# Reshaping a nanobody against a LytTR-type domain

The target is an HTH LytTR-type domain-containing protein from Arcticibacterium luteifluviistationis, possibly a single domain of it.

Target sequence: MKILNQPKFLNQTEPSMISHLQASSNYTVLTMKNGKKLISAYHLKTFEILFSDEDFIRINRANLVNSSFIKRTVLSDHGIYIQLKNKEEILIPRRRKAMLQEKYPNLFTTSQTTL

Starting nanobody: QVQLVESGGGSVQAGGSLRLSCAASGKNLLKYIIGWFRQAPGKEREGVAALLLHVEEPYYADSVKGRFTVSLDNAKNTVYLQMNSLKPEDTALYYCAAFRPFGSSPNWLDRVEYWGQGTQVTVSA

Predicted starting complex, target first:
Amino acid sequence: MKILNQPKFLNQTEPSMISHLQASSNYTVLTMKNGKKLISAYHLKTFEILFSDEDFIRINRANLVNSSFIKRTVLSDHGIYIQLKNKEEILIPRRRKAMLQEKYPNLFTTSQTTL
Amino acid sequence: QVQLVESGGGSVQAGGSLRLSCAASGKNLLKYIIGWFRQAPGKEREGVAALLLHVEEPYYADSVKGRFTVSLDNAKNTVYLQMNSLKPEDTALYYCAAFRPFGSSPNWLDRVEYWGQGTQVTVSA
């Protein structure tokens, strides 16, 4: 048996098993699709780099989301939000809308709600 | 796509030192762990040392801990393996490898996405 000491957290985690990642103080909380939560000492930016070829979207400073866990995008008079399959809502900052719309057009063209 | 080119192998007496180099090229290198595996004749390939490039976090097999050091030269995208206090049992073909720190297998060998060509290290008694 020739196993290196590995980052225990990342050893057996597939990106597809993660619903979203949230920055919290000096650590990152990973929420799995089954609801289990994992904690990592890596900053959210590190995960953004590690998952750069995966279907994750950096919605705002605190949230990196698996596109497969997004239920819809909500456009309202009060702002633009991502609604996740677990009912959590995440703000799309005004300054990020144009870039997100250009990079991920399907995020905005298939989900719309008026108030 | 990542390319890995090893160099620095050779012959040395027990107690000596060698430094291996792994020059990496390609896109998005920072998402990878770049590390070293070795294979002695008649044995399975085994992990030796590795470095998570973005944060420069090192990992070592117990058999080399304290004797080997892995490091990164960011300017050259080159990972070094400094091998000190070499023993005859360190004799092997050493491969550079690139893999990501996530996956379903606890064995990093199963996760390797890119291999180098290998460089021979021979340690005589």

The site combines the target's N-terminal loop, around Q6 to E14, with a helical patch bearing T46, I49 and L50, flanked by Y42 and the acidic D53 and E54. Numbering is sequential along each chain, with no antibody scheme.

All structures and effects here were computed, with each modelled interface assessed and nothing measured. Every variant was built on the baseline, the best design so far, and compared with it.

## G103I/N107I/R111N

Computed binding went down sharply with G103I/N107I/R111N. In CDR3, G103 had skimmed the target's L10 to E14, N107 had no steady contact, and R111 had hydrogen-bonded to target N11. No reliable pose emerged, so crowding at 103 and lost bonds at 111 are only possible causes.

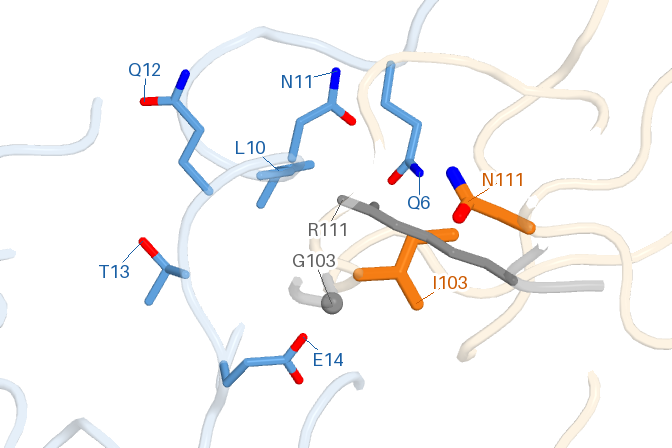
G103I/R111N near target L10 to E14, with old side chains gray, new ones orange and target residues blue. Dashes in these pictures mark polar contacts in a single prediction; a bond that most other predictions lack is treated as absent in the text.

## P101I

P101I was predicted to be tolerated. Isoleucine lay against target L10 and L50 as proline had, suggesting that either nonpolar side chain suits this CDR3 position. Proline stayed.

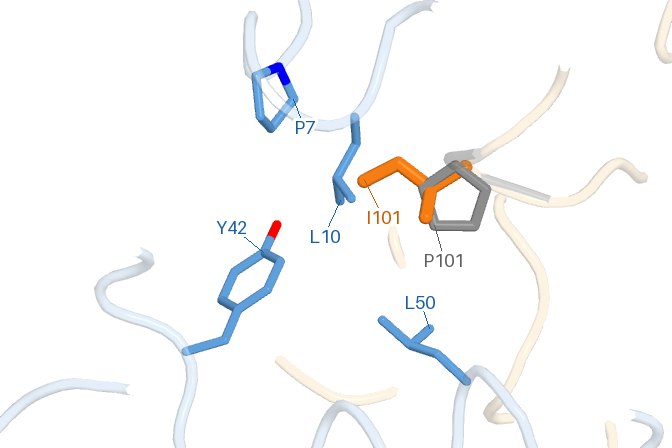
P101I with target L10 and L50.

## N28Y/W108S

N28Y/W108S was predicted to be damaging. CDR1's N28 had only grazed target S52 and D53, while CDR3's W108 had rested on target L4 and Q6 and hydrogen-bonded to Q6. Losing the large ring may have mattered, but the pose was uncertain and neither swap was isolated.

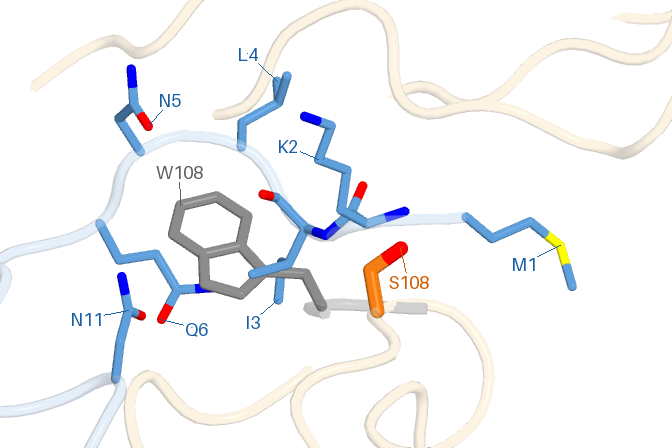
W108S with target M1 to Q6.

## Y59E

Y59E left computed binding about level and was not kept. The CDR2 tyrosine had covered target N5, Q6 and P7; glutamate met P7, K8 and F9 in a shifted pose. Binder I33 gained target F9, perhaps offsetting hydrogen bonds lost by binder S104 and W108.

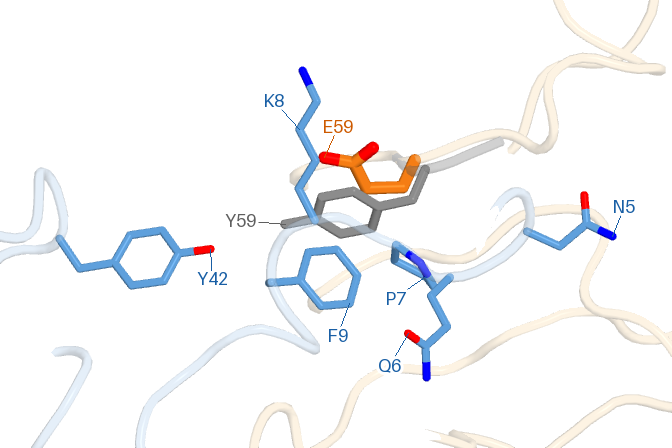
Y59E with target N5 to F9.

## L52I/R111Y

With L52I/R111Y, computed binding fell steeply. CDR2's L52 had lightly touched target Y42 and L50. Tyrosine lacks the flexible, charged arm with which R111 reached target N11, but without a dependable pose the cause stayed open.

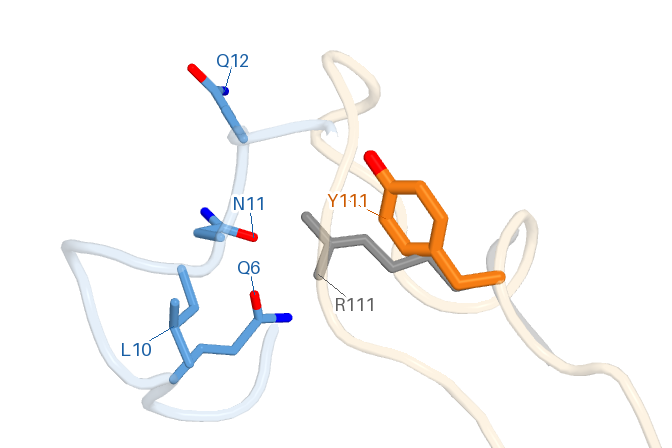
R111Y, laid onto the baseline pose, near target N11.

## L52N/P101Y/G103D

L52N/P101Y/G103D was predicted to be severely damaging, and no convincing pose formed. Possible reasons include a polar group replacing leucine, a bulky ring between target L10 and L50, and an acid near target E14.

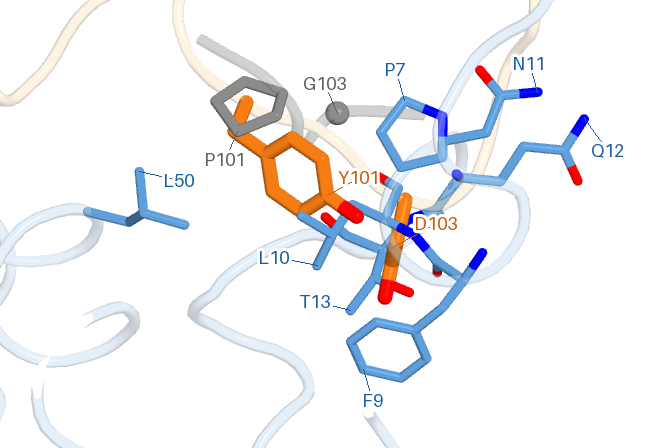
P101Y/G103D, laid onto the baseline pose, near target L10 to T13 and L50.

## H54Y

Computed binding went up with H54Y, which became the baseline. Both CDR2 rings sat on target T46 and I49. Tyrosine's larger surface plausibly covered this helical patch better, even though binder S104 lost a hydrogen bond to target E14.

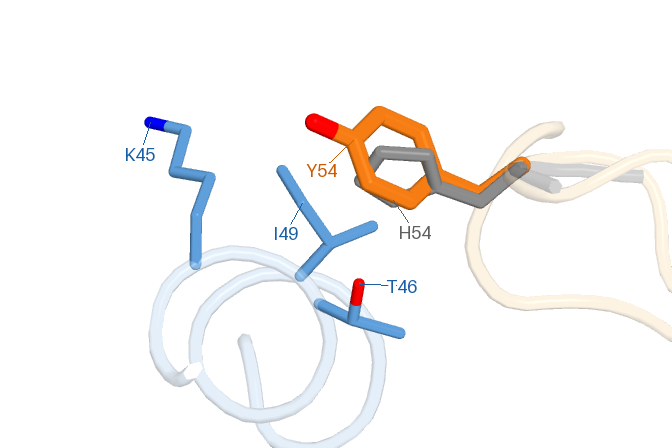
H54Y with target K45, T46 and I49.

## R100Y/F102S/G103S

R100Y/F102S/G103S brought a large drop in computed binding. In CDR3, R100 had formed a salt bridge with target E54, F102 had nestled against target P15 and F51, and G103 had bonded backbone to backbone with target T13. Charge, hydrophobic bulk and flexibility changed together, and no trustworthy pose remained to separate them.

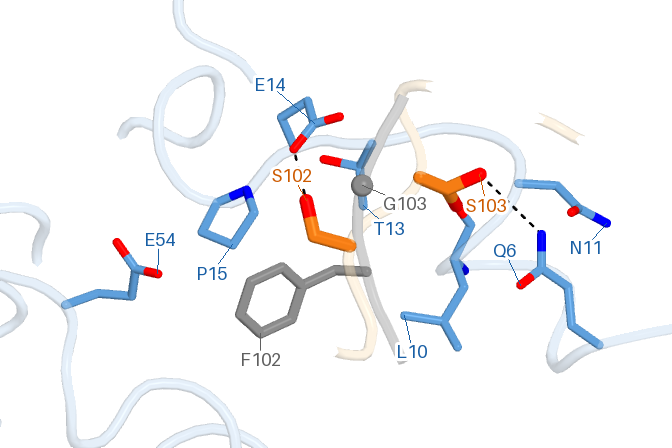
F102S/G103S near target T13, E14 and P15.

## K31P/Y54H/P106T

Computed binding went down with K31P/Y54H/P106T. CDR1's P31 kept lysine's contact with target L50 but not its salt bridge to D53. CDR3's T106 leaned on target N11 and Q12, where proline had made little contact. Undoing the favorable tyrosine at 54 probably contributed to the decline.

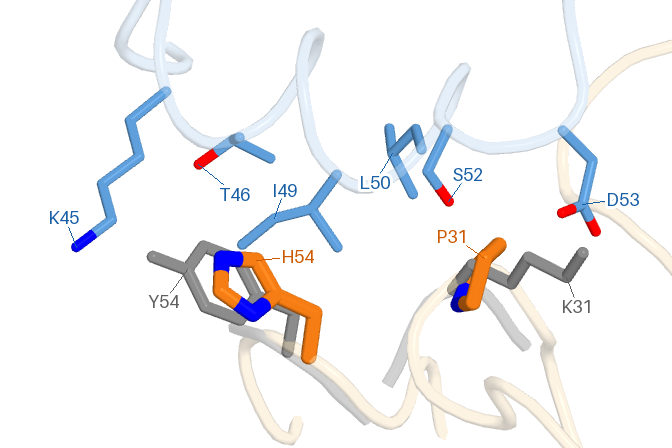
K31P/Y54H with target T46, I49, L50 and D53.

## V55Y

V55Y alone was predicted to be highly damaging. The CDR2 valine had just brushed target Y42 and T46. The variant had no credible pose, suggesting too little room for a ring.

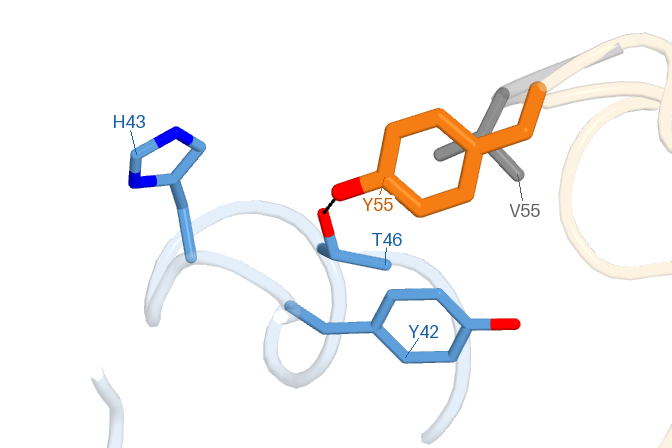
V55Y with target Y42, H43 and T46.

## E56P/E57D

E56P/E57D lowered computed binding. CDR2 position 56 had no steady contact before or after, while D57 kept glutamate's hydrogen bond to target Y42 and added contact with Q6. The contacts do not explain the loss; proline may have strained the loop.

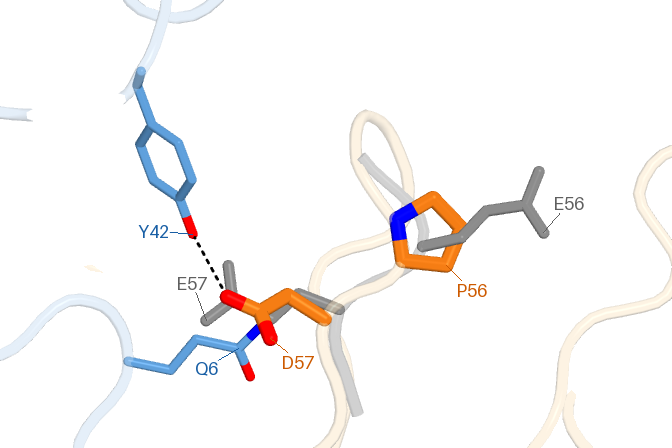
E56P/E57D with target Q6 and Y42.

## P106V

P106V was predicted to be tolerated. Valine settled against target N11 and Q12, but this extra contact brought no clear benefit, and the baseline stood.

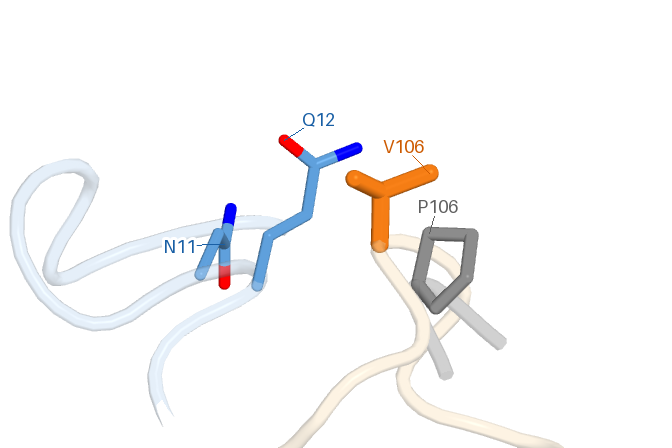
P106V with target N11 and Q12.

## K31P/Y54H/P106S

For K31P/Y54H/P106S, computed binding dropped a long way. The salt bridge to target D53 was again absent, and S106 only grazed target Q6 and N11. The earlier threonine version differed only here and fared less badly, so its extra methyl group may have supplied useful packing.

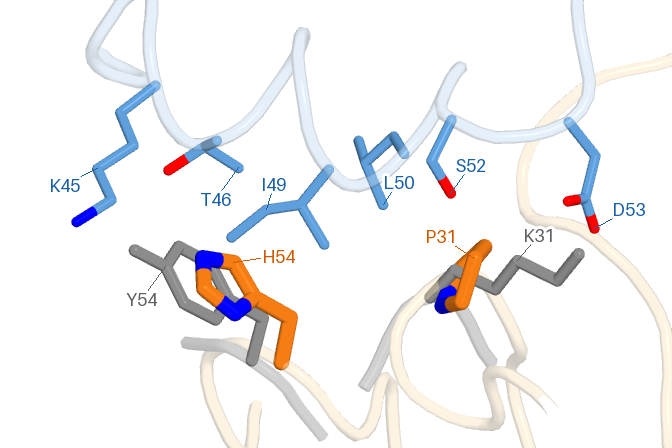
K31P/Y54H with target T46, I49, L50 and D53.

## E57D/S105G/P106V

E57D/S105G/P106V was predicted to be advantageous and became the baseline. The pose shifted: D57 kept the bond to target Y42 and joined binder I33 and L52 against target F9, while binder V55 met target T46. G105 made little contact, and V106 touched target I3 and formed a backbone hydrogen bond to Q6.

Unlike proline, valine has a backbone NH, and glycine may have let CDR3 adjust. Since P106V alone had been neutral, the gain cannot be assigned to it alone.

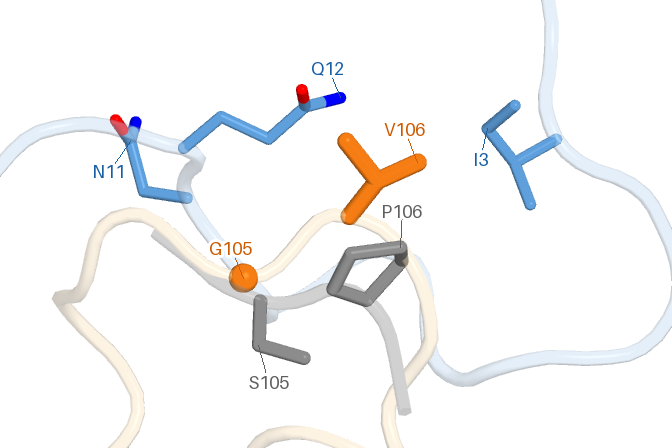
S105G/P106V with target I3, N11 and Q12.

## K31I/I33A

Computed binding rose with K31I/I33A, and both CDR1 swaps were carried forward. I31 stayed on target L50 without the salt bridge to D53, so that bridge was dispensable here. The smaller A33 still touched target F9 and may have made room for binder F99, which now reached it too. Binder N28 gained a hydrogen bond to target S52.

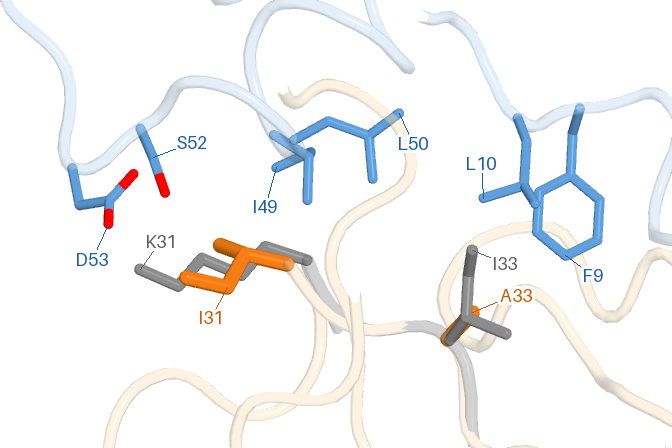
K31I/I33A with target F9, L50 and D53.

## D57E/G105L

D57E/G105L was predicted to be strongly damaging. E57 still bonded to target Y42, and L105 scarcely met the target. However, the pose moved, binder A33 and L52 left target F9, and binder Y59 lost its bond to the target's Q6 backbone. Either larger side chain could have disturbed the fit.

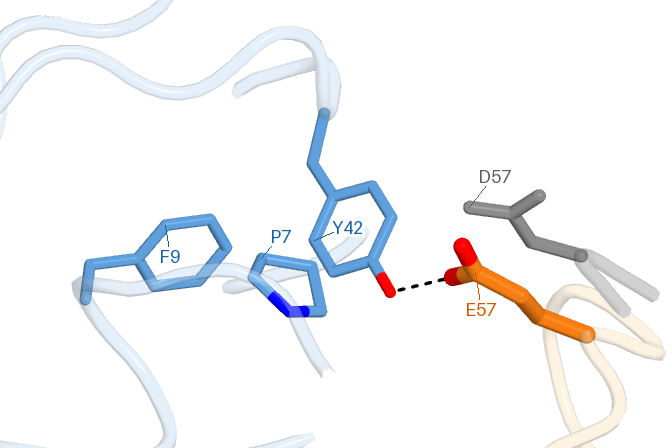
D57E with target P7, F9 and Y42.

## S104V

S104V sent computed binding far down. The CDR3 serine had hydrogen-bonded to target E14 and, through its backbone, to Q12 and E14. Valine, lacking a hydroxyl, merely rested on target Q12, T13 and M17. The pose shifted, and binder I31 and A33 lost target L50 and F9, suggesting that serine had helped hold the arrangement in place.

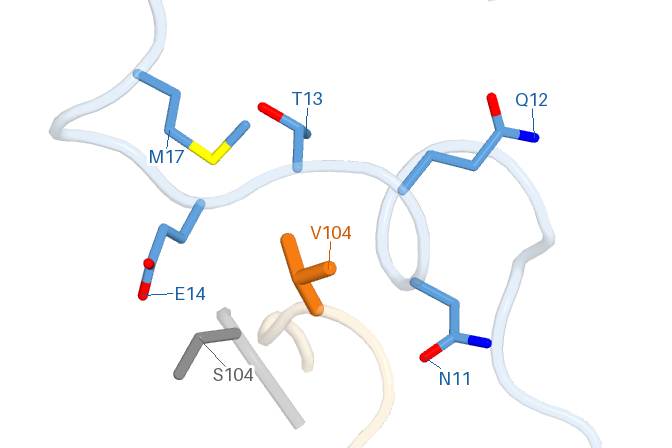
S104V with target Q12, T13, E14 and M17.

## The resulting design

The best design carried K31I/I33A/H54Y/E57D/S105G/P106V. Its computed binding was far above that of the start, and its interface was predicted with confidence.

Final nanobody: QVQLVESGGGSVQAGGSLRLSCAASGKNLLIYAIGWFRQAPGKEREGVAALLLYVEDPYYADSVKGRFTVSLDNAKNTVYLQMNSLKPEDTALYYCAAFRPFGSGVNWLDRVEYWGQGTQVTVSA

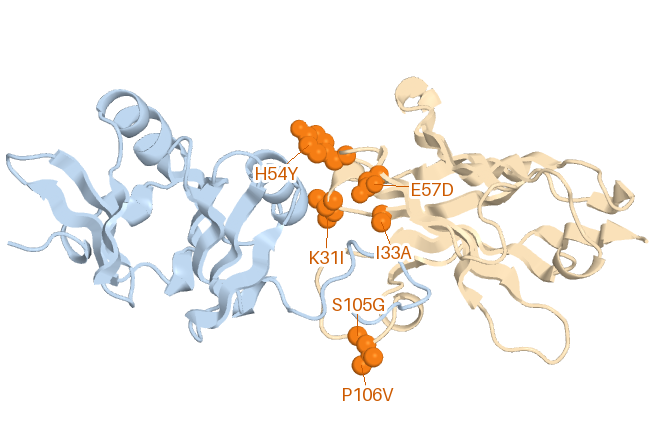
The final complex, with the target pale blue, the binder pale orange and changed side chains as orange spheres.

## What this target wants

The predictions favor nonpolar cover for the target's F9, L10 and helical patch. Binder A33, L52, F99 and P101 surrounded target F9, I31 lay on target L50, and F102 sat among target P15, I18, L30, F47 and F51. Against target T46 and I49, tyrosine was preferred to histidine at binder position 54.

Along the target's N-terminal loop, they favor hydrogen bonding from a compact CDR3. Binder G103 paired with the target backbone, S104 held target E14, V106 and W108 engaged target Q6, and R111 reached target N11. Elsewhere, binder R100 paired with target D53 and E54, and an acid at binder position 57 bonded to target Y42.

The clearest things to avoid are tyrosine at binder position 55 and valine at 104. Replacing G103 or R111 always accompanied large predicted losses, and replacing R100, F102 or W108 also looked unfavorable, though all these were tested only alongside other swaps.